The target was an IraD/Gp25-like domain-containing protein from Cellvibrionaceae.

Target sequence: MQGMNAETGKALNGIEHLKQSIHDILSTPVGTRVMRRSYGSRLMYLLDQPMNAYLIATIQAAVVEALDHYESRIKLNRVVVDNTADGRVDLTIEGFYVPDRRVIRLENITIRPG

Starting nanobody, numbered sequentially along the chain: QVQLQESGGGLVQPGGSLRLSCAASGSIFSFIGMGWYRQTPGNQRELVATIFMDGGITYADSLKGRFTISRENAENTVYLQMNSLKPEDTAIYYCKYAGSSSRTTLIVYWGQGTQVTVSS

This is the structural model for those sequences.
């Protein structure tokens, strides 16, 4: 199924749609969707805190929690926190992409406030 | 490197209960989270319940409070108490372990699954 890029209106292919969905899930604070109050992640609530090993582990947990709940097209194998700066988190996500039955690696997933 | 052993599955009548357990062993990475997922033939795997290092617990939106996840403090073992079971709960239930292999990297491990069958 092809999705639509909300900003440009252009059709997205399968992997691009998956990446956009992952970005949307991780960037949506839990409790902010009127019709889906559990949708999203708690990641956005973590980004204003000082970075340390515990917060990085909590970020990793928030990513797994949200994606396992809301994005069934990927079976996660690995989550890498590539960078944490200025309230921003850069992620690499690796997993089995169910529609194509192959492992994929999604790089440069940037989550930030606003 | 991590081995997951699920147990507690089986055949049960509607309205019955089962308690699943999953023990993690081997060269265990630092605990981040554990959980239960289920899958029926021809369908995508779906979340049942997870418990994380901070004690946070998440259940699937479709659960009606019938399942309870818990974790044994001194051991890497997680339990799923399943009450008021219905035929639609029939599935293979998989355990997942998520651990920190480095400061920046989380690795996910999956068990082989245990069959739960709810039928009269």
């Amino acid at each position: 199924m092809q999705g639509m890029n909300a900003e440009t209106g252009k059709a997205l292919n399968g992997i691009e749609h998956l990446k956009q969905s992952i970005h949307d899930i991780l960037s949506t604070p839990v409790g902010t969707r009127v019709m889906r109050r559990s949708y999203g992640s708690r990641l956005m609530y973590l980004l204003d805190q000082p970075m340390n090993a515990y917060l990085i582990a909590t970020i990793q947990a928030a990513v797994v929690e949200a994606l396992d709940h809301y994005e069934s097209r990927i079976k996660l194998n690995r989550v890498v926190v590539d960078n944490t700066a200025d309230g921003r988190v850069d992620l690499t996500i690796e997993g089995f992409y169910v529609p194509d039955r192959r492992v994929i690696r999604l790089e440069n997933i940037t989550i930030r406030p606003g | 490197q991590v081995q997951l052993q699920e147990s507690g599955g089986g055949l049960v009548q509607p309205g019955g209960s089962l308690r699943l357990s999953c023990a993690a062993s081997g060269s265990i990475f630092s605990f981040i989270g554990m959980g239960w997922y289920r899958q029926t033939p021809g369908n995508q795997r779906e979340l049942v319940a997870t418990i994380f290092m901070d004690g946070g617990i998440t259940y699937a939106d479709s659960l009606k409070g019938r399942f309870t996840i818990s974790r044994e403090n001194a051991e890497n073992t997680v339990y799923l108490q399943m009450n008021s079971l219905k035929p639609e709960d029939t599935a293979i239930y998989y355990c997942k372990y998520a651990g920190s292999s480095s400061r920046t990297t989380l690795i996910v491990y999956w068990g082989q699954g245990t069959q739960v069958t709810v039928s009269s």

All structures and changes in binding were computational predictions, and none was confirmed by measurement.

In trial 1, the binder carrying T58S was predicted to associate with the target more favorably than the starting design. Thr58, in the binder's CDR2, had hydrogen-bonded to target Glu65, whereas serine rested against Glu65 and bonded to target His69. Losing the methyl group may have freed the hydroxyl to reorient along this helix. Binder Leu47 and Arg103 also gained contacts with target Asp68 and Ile56, respectively. This variant became the current lead.

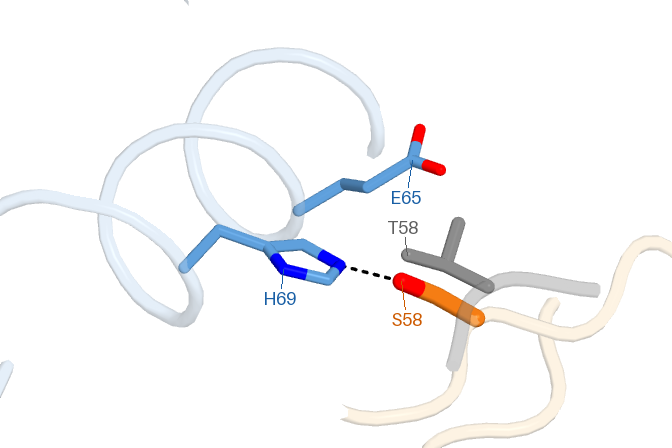
The T58S change beside target Glu65 and His69, with the old side chain in gray, the new one in orange and target residues in blue. Each close-up shows one of several predicted models, with close polar atoms joined by dashes; the discussion ignores those that don't recur across predictions.

Trial 2 introduced T50Y+S58R+Y59F+I107V, and the predicted consequence was greatly weakened binding. No reliable pose emerged. In the current lead, Ser58 bonded to target His69, Thr50 and Tyr59 grazed target Asp68 and His69, and Ile107 lay against target Arg78. The larger residues at 50 and 58 may have crowded CDR2 against the helix, but the four effects could not be separated.

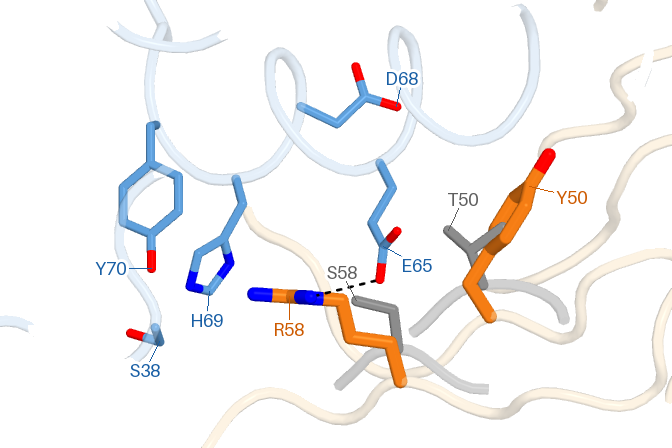
S58R and T50Y near target Glu65, Asp68, His69 and Tyr70.

In trial 3, the modelled interaction between the target and the L106F+V108I variant suffered severely. Binder Leu106 and Val108 had paired CDR3 with a target strand through backbone hydrogen bonds to Val79 and Asn77, and Leu106 also touched target Gln60 and Val64. An aromatic ring might have fitted poorly between helix and strand, although the variant could not be placed reliably enough to tell.

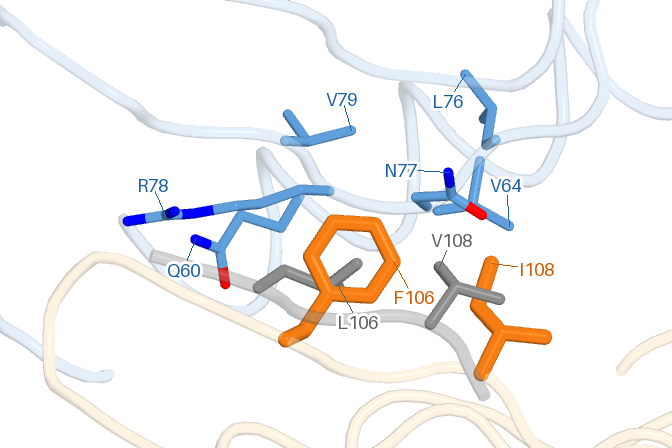
L106F and V108I with target Gln60, Val64 and Leu76 through Val79.

For the binder carrying L106D+I107H, in trial 4, computed association was strongly disfavored relative to the current lead. Asp106 touched target Arg78 and Val79 but lost leucine's contacts with Gln60 and Val64 and its backbone bond to Val79. Binder His107 only brushed the strand, and other contacts shifted as well. A carboxylate was probably a poor substitute for leucine in this largely nonpolar site, though the histidine may have contributed.

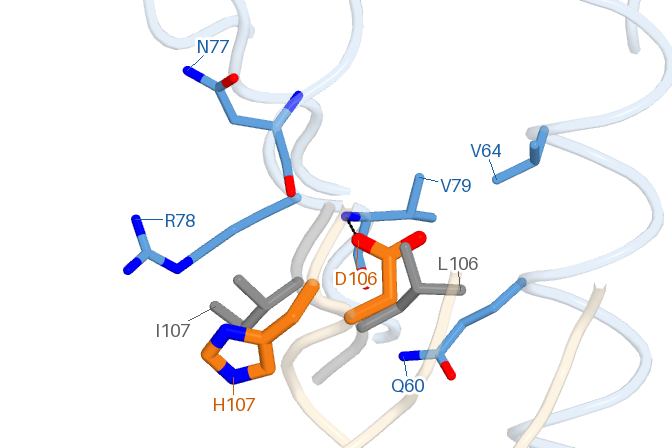
L106D and I107H with target Gln60, Val64, Asn77, Arg78 and Val79.

The expected consequence of I32L+Y59F+T104A+V108P, in trial 5, was much weaker binding. The binder's position became uncertain. Previously, its CDR1 residue Ile32 had contacted target Ala57, Gln60 and Ala61, while its Thr104 and Val108 had made backbone bonds to target Val81 and Asn77. Proline lacks an amide hydrogen and often disrupts strand pairing, which made V108P a plausible but unisolated cause.

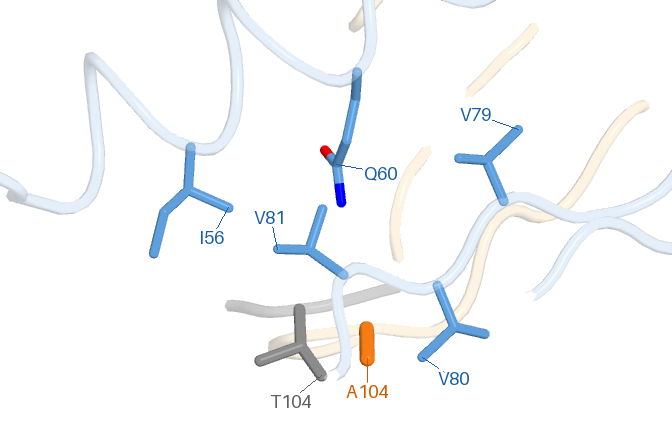
T104A, with the variant laid onto the earlier design's pose, near target Ile56, Gln60 and Val81.

Trial 6 made the single change T105R, and the predicted interaction suffered badly. Binder Thr105 had rested against target Arg78. The arginine reached target Val80 but brought its own positive charge close to Arg78, and binder Arg103 lost contact with target Ile56. Repulsion, perhaps compounded by bulk, appeared to outweigh the new packing.

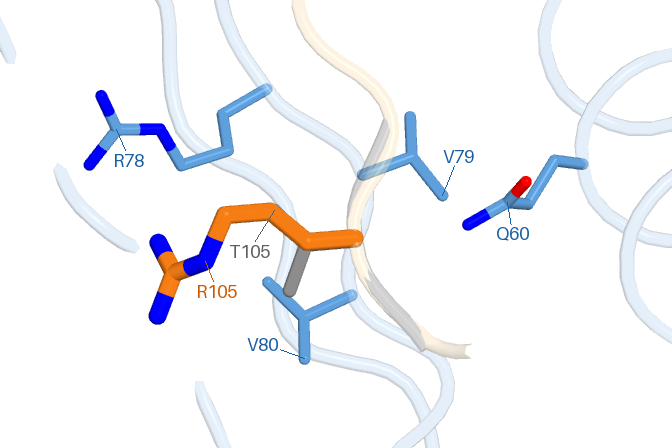
T105R beside target Gln60, Arg78, Val79 and Val80.

With V108L, in trial 7, predicted association was on par with the current lead, which was retained. Leucine kept valine's contacts with target Leu76 and Asn77, including the backbone bond, and also reached target Val64. The site thus seemed to have room for a larger aliphatic residue without rewarding the added contact.

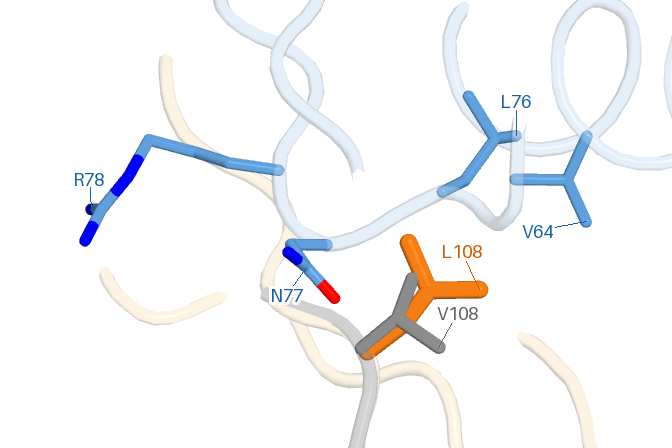
V108L among target Val64, Leu76, Asn77 and Arg78.

Trial 8 tested F52I, with sharply weakened binding as the computed consequence. The ring of binder Phe52 had lain across target Ala61, Val64 and Glu65, whereas isoleucine found no lasting contact. The bond from binder Ser58 to target His69 also disappeared, as did the contact of binder Arg103 with target Ile56. Hydrophobicity alone was apparently insufficient, and the reach and flat face of the ring probably mattered.

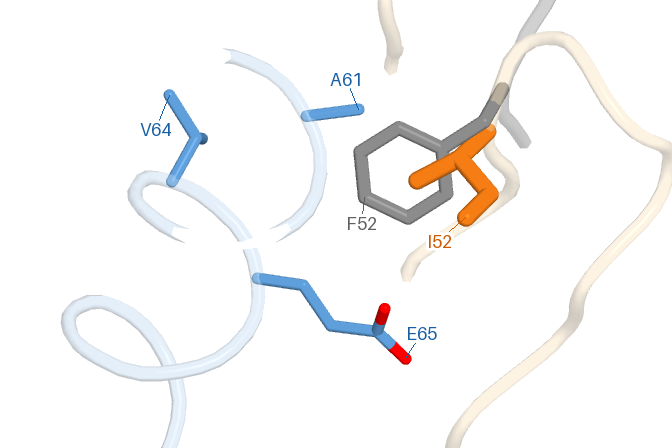
F52I opposite target Ala61, Val64 and Glu65.

In trial 9, the modelled interaction between the target and the T104L variant was essentially unaffected, and the change was not kept. Binder residue 104 bonded to target Gln60 and Val81 through its backbone, and leucine preserved both bonds while adding a contact with target Ile56. This reliance on the main chain likely explained the tolerance.

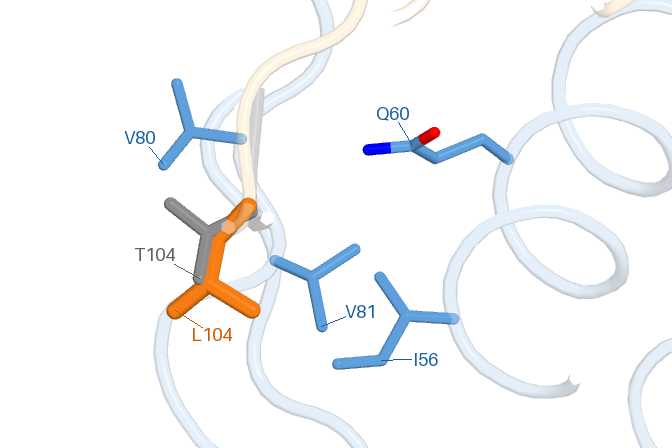
T104L with target Ile56, Gln60, Val80 and Val81.

Trial 10 combined T50W+K96H+S100Y+L106I, and the predicted result was far weaker binding. No dependable model of the complex was obtained. Binder Lys96 had formed a salt bridge with target Asp68, which a shorter, mostly neutral histidine would hardly sustain. The variant also altered the branching of binder residue 106 and put large rings where Thr50 and Ser100 had only skimmed the target. Any of these could have been responsible.

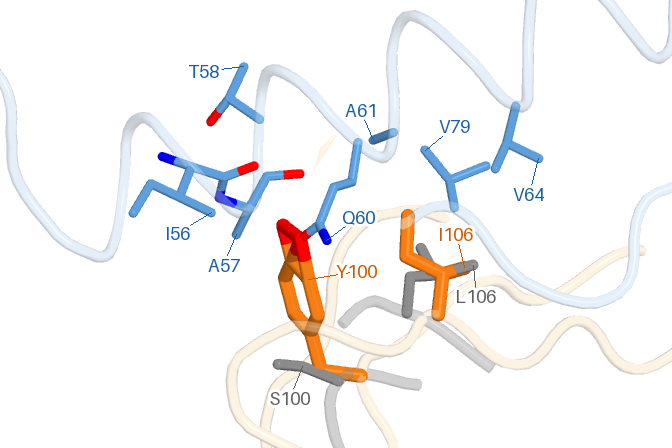
L106I and S100Y near target Ala57, Gln60, Val64 and Val79.

For the binder carrying M53V+T105Y, in trial 11, association was predicted to be heavily disfavored. Met53 had contacted target Ala57 and Thr58, and valine contacted Tyr54 and Ala57 instead. Binder Tyr105 stayed against target Arg78 and added Val80. Although further contacts formed, binder Gln44, Leu47 and Ile107 lost theirs with target Ser72, Asp68 and Arg78, respectively. Such scattered losses suggested a shift in seating that could not be assigned to either change.

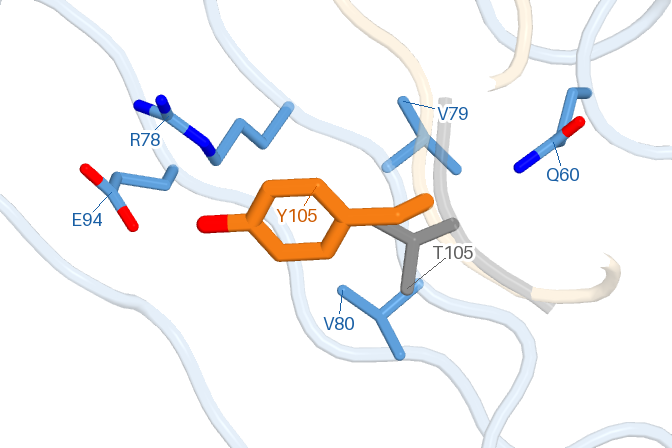
T105Y near target Gln60, Arg78, Val80 and Glu94.

The predicted consequence of S100K+R103L, in trial 12, was strengthened binding. Where binder Ser100 had scarcely reached target Gln60, lysine hydrogen-bonded to it and lay against target Ala57, a role suited to a long aliphatic chain with a polar tip. Binder Leu103 kept arginine's contact with target Ile56 and added Ala53. Either CDR3 change could have helped, and both were carried forward in the current lead.

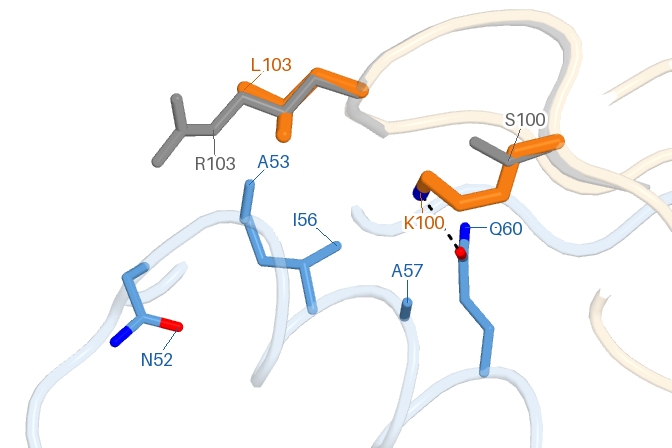
R103L and S100K along target Ala53, Ile56, Ala57 and Gln60.

In trial 13, the computed interaction with the I32Y+L106A variant suffered greatly, and no clear binding arrangement was found. Binder Ile32 had sat against target Ala57 and Ala61, where tyrosine may have been too large. Alanine at binder position 106 removed most of the side chain that had spanned target Gln60, Val64 and Val79. Crowding, a cavity or both could have accounted for the loss.

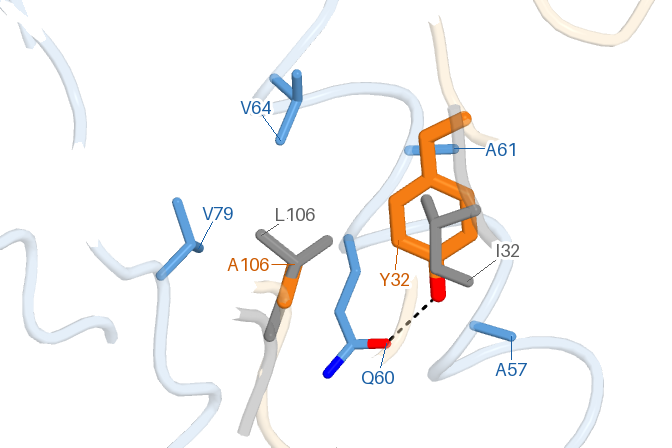
L106A and I32Y with target Ala57, Gln60, Ala61, Val64 and Val79.

For the binder carrying M53F+L103R+I107E+V108I, in trial 14, predicted association was favored over the current lead, which it replaced. Phe53 covered target Tyr54, Ala57 and Thr58, as methionine had in that design, and extended to Ala61. Binder Glu107 turned simple packing against target Arg78 into a salt bridge. The binder's restored Arg103 and new Ile108 kept their predecessors' contacts, while its Leu106 lost touch with target Val64. The broader ring and complementary charge were the likeliest contributors, although neither was isolated. The presence of Ile108 here also pointed to L106F as the more probable liability in trial 3.

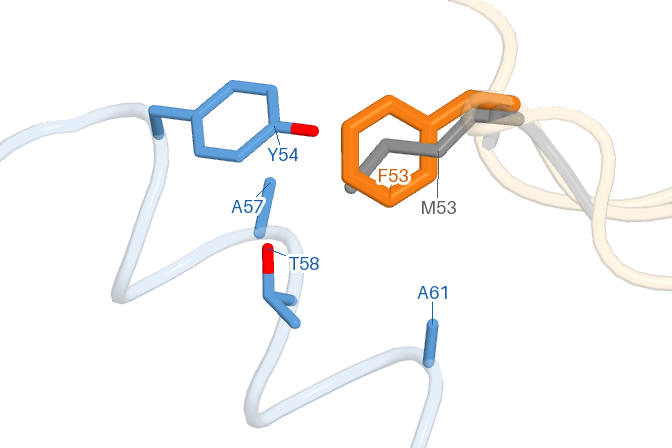
M53F against target Tyr54, Ala57, Thr58 and Ala61.

Trial 15 introduced F29G, and the expected consequence was preserved binding. Neither residue at this CDR1 position engaged the target consistently, which probably explained why removing an entire ring mattered so little. Binder Lys100 lost its contact with target Ala57 at no evident cost. The current lead kept Phe29.

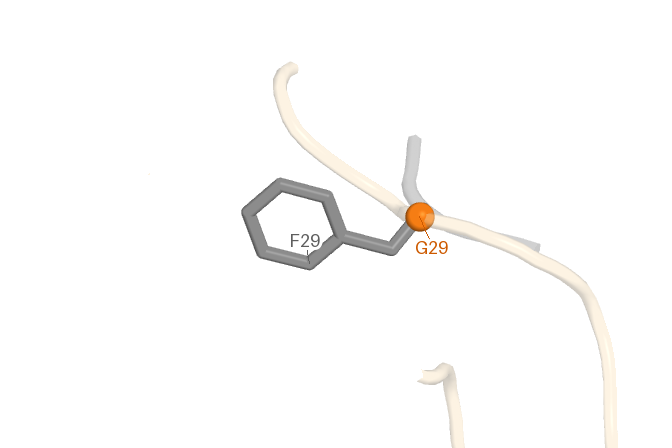
F29G, with no target residue close enough to be drawn.

In trial 16, the interaction between the target and the F52E+F53V variant was predicted to suffer severely. The two binder rings had covered the target helix from Tyr54 to Glu65. Glu52 instead placed a negative charge near target Glu65, Val53 made no stable contact, and binder Ile32 and Leu47 lost helix contacts too. As in trial 8, loss of aromatic packing was a likely cause, here possibly aggravated by repulsion.

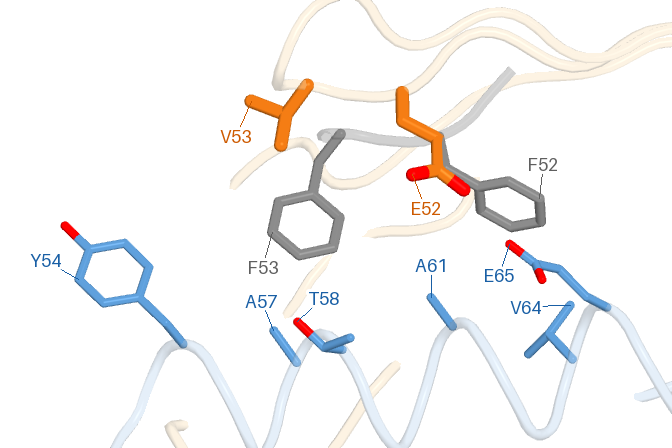
F53V and F52E facing target Tyr54, Ala57, Thr58, Ala61, Val64 and Glu65.

With I32T+F53L+R103H+T104P, in trial 17, modelled association was strongly disfavored relative to the current lead. Binder Thr32 and Leu53 no longer held the helix, and His103 kept target Ala53 but lost Ile56. Binder Lys100 also parted from target Ala57 and Gln60. Because Pro104 retained the backbone bonds to target Gln60 and Val81, the damage seemed to lie mainly in helix packing, though no single change could be blamed.

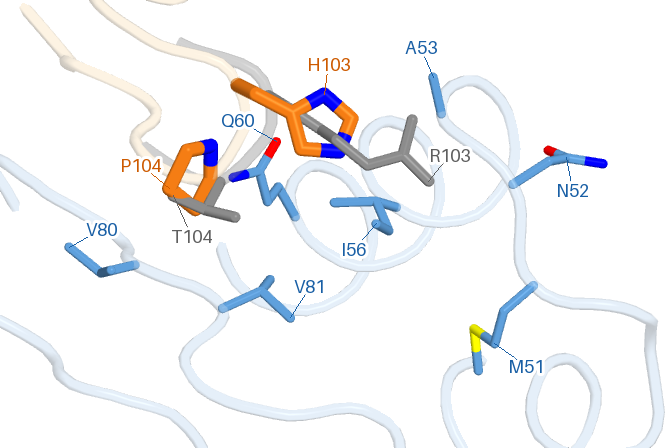
T104P and R103H near target Ala53, Ile56, Gln60 and Val81.

The best design overall was that of trial 14, which differed from the start by M53F+T58S+S100K+I107E+V108I and was predicted to bind far better.

Final sequence: QVQLQESGGGLVQPGGSLRLSCAASGSIFSFIGMGWYRQTPGNQRELVATIFFDGGISYADSLKGRFTISRENAENTVYLQMNSLKPEDTAIYYCKYAGKSSRTTLEIYWGQGTQVTVSS

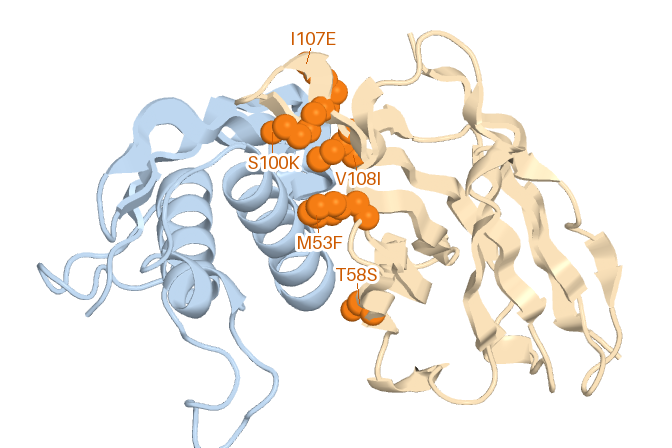
The whole final complex, with the target in pale blue, the binder in pale orange and side chains that differ from the start as orange spheres.

Taken together, the predictions favored a binder that covered the target's helix while pairing with its neighboring strand. On the helix, they favored binder Ile32 against target Ala57 and Ala61, and aromatic rings at binder positions 52 and 53, with the clearest evidence for Phe52. Polar contacts flanked this patch: binder Ser58 to target His69, binder Tyr37 and Lys96 to target Asp68, and binder Lys100 to target Gln60. Either arginine or leucine at binder position 103 could cover target Ala53 and Ile56.

Along the strand, the predictions favored intact backbone bonds from binder positions 104, 106 and 108. Position 104 accepted threonine or leucine, and 108 accepted valine, leucine or isoleucine. Every variant that replaced Leu106 fared far worse, although each carried other changes. Beside target Arg78, the preferred design had a small, neutral threonine at 105 and an acidic residue at 107. The predictions argued against like charges near target Arg78 or Glu65 and against losing the CDR2 rings, and, less certainly, against bulky residues at binder positions 32 and 50 or proline at 108.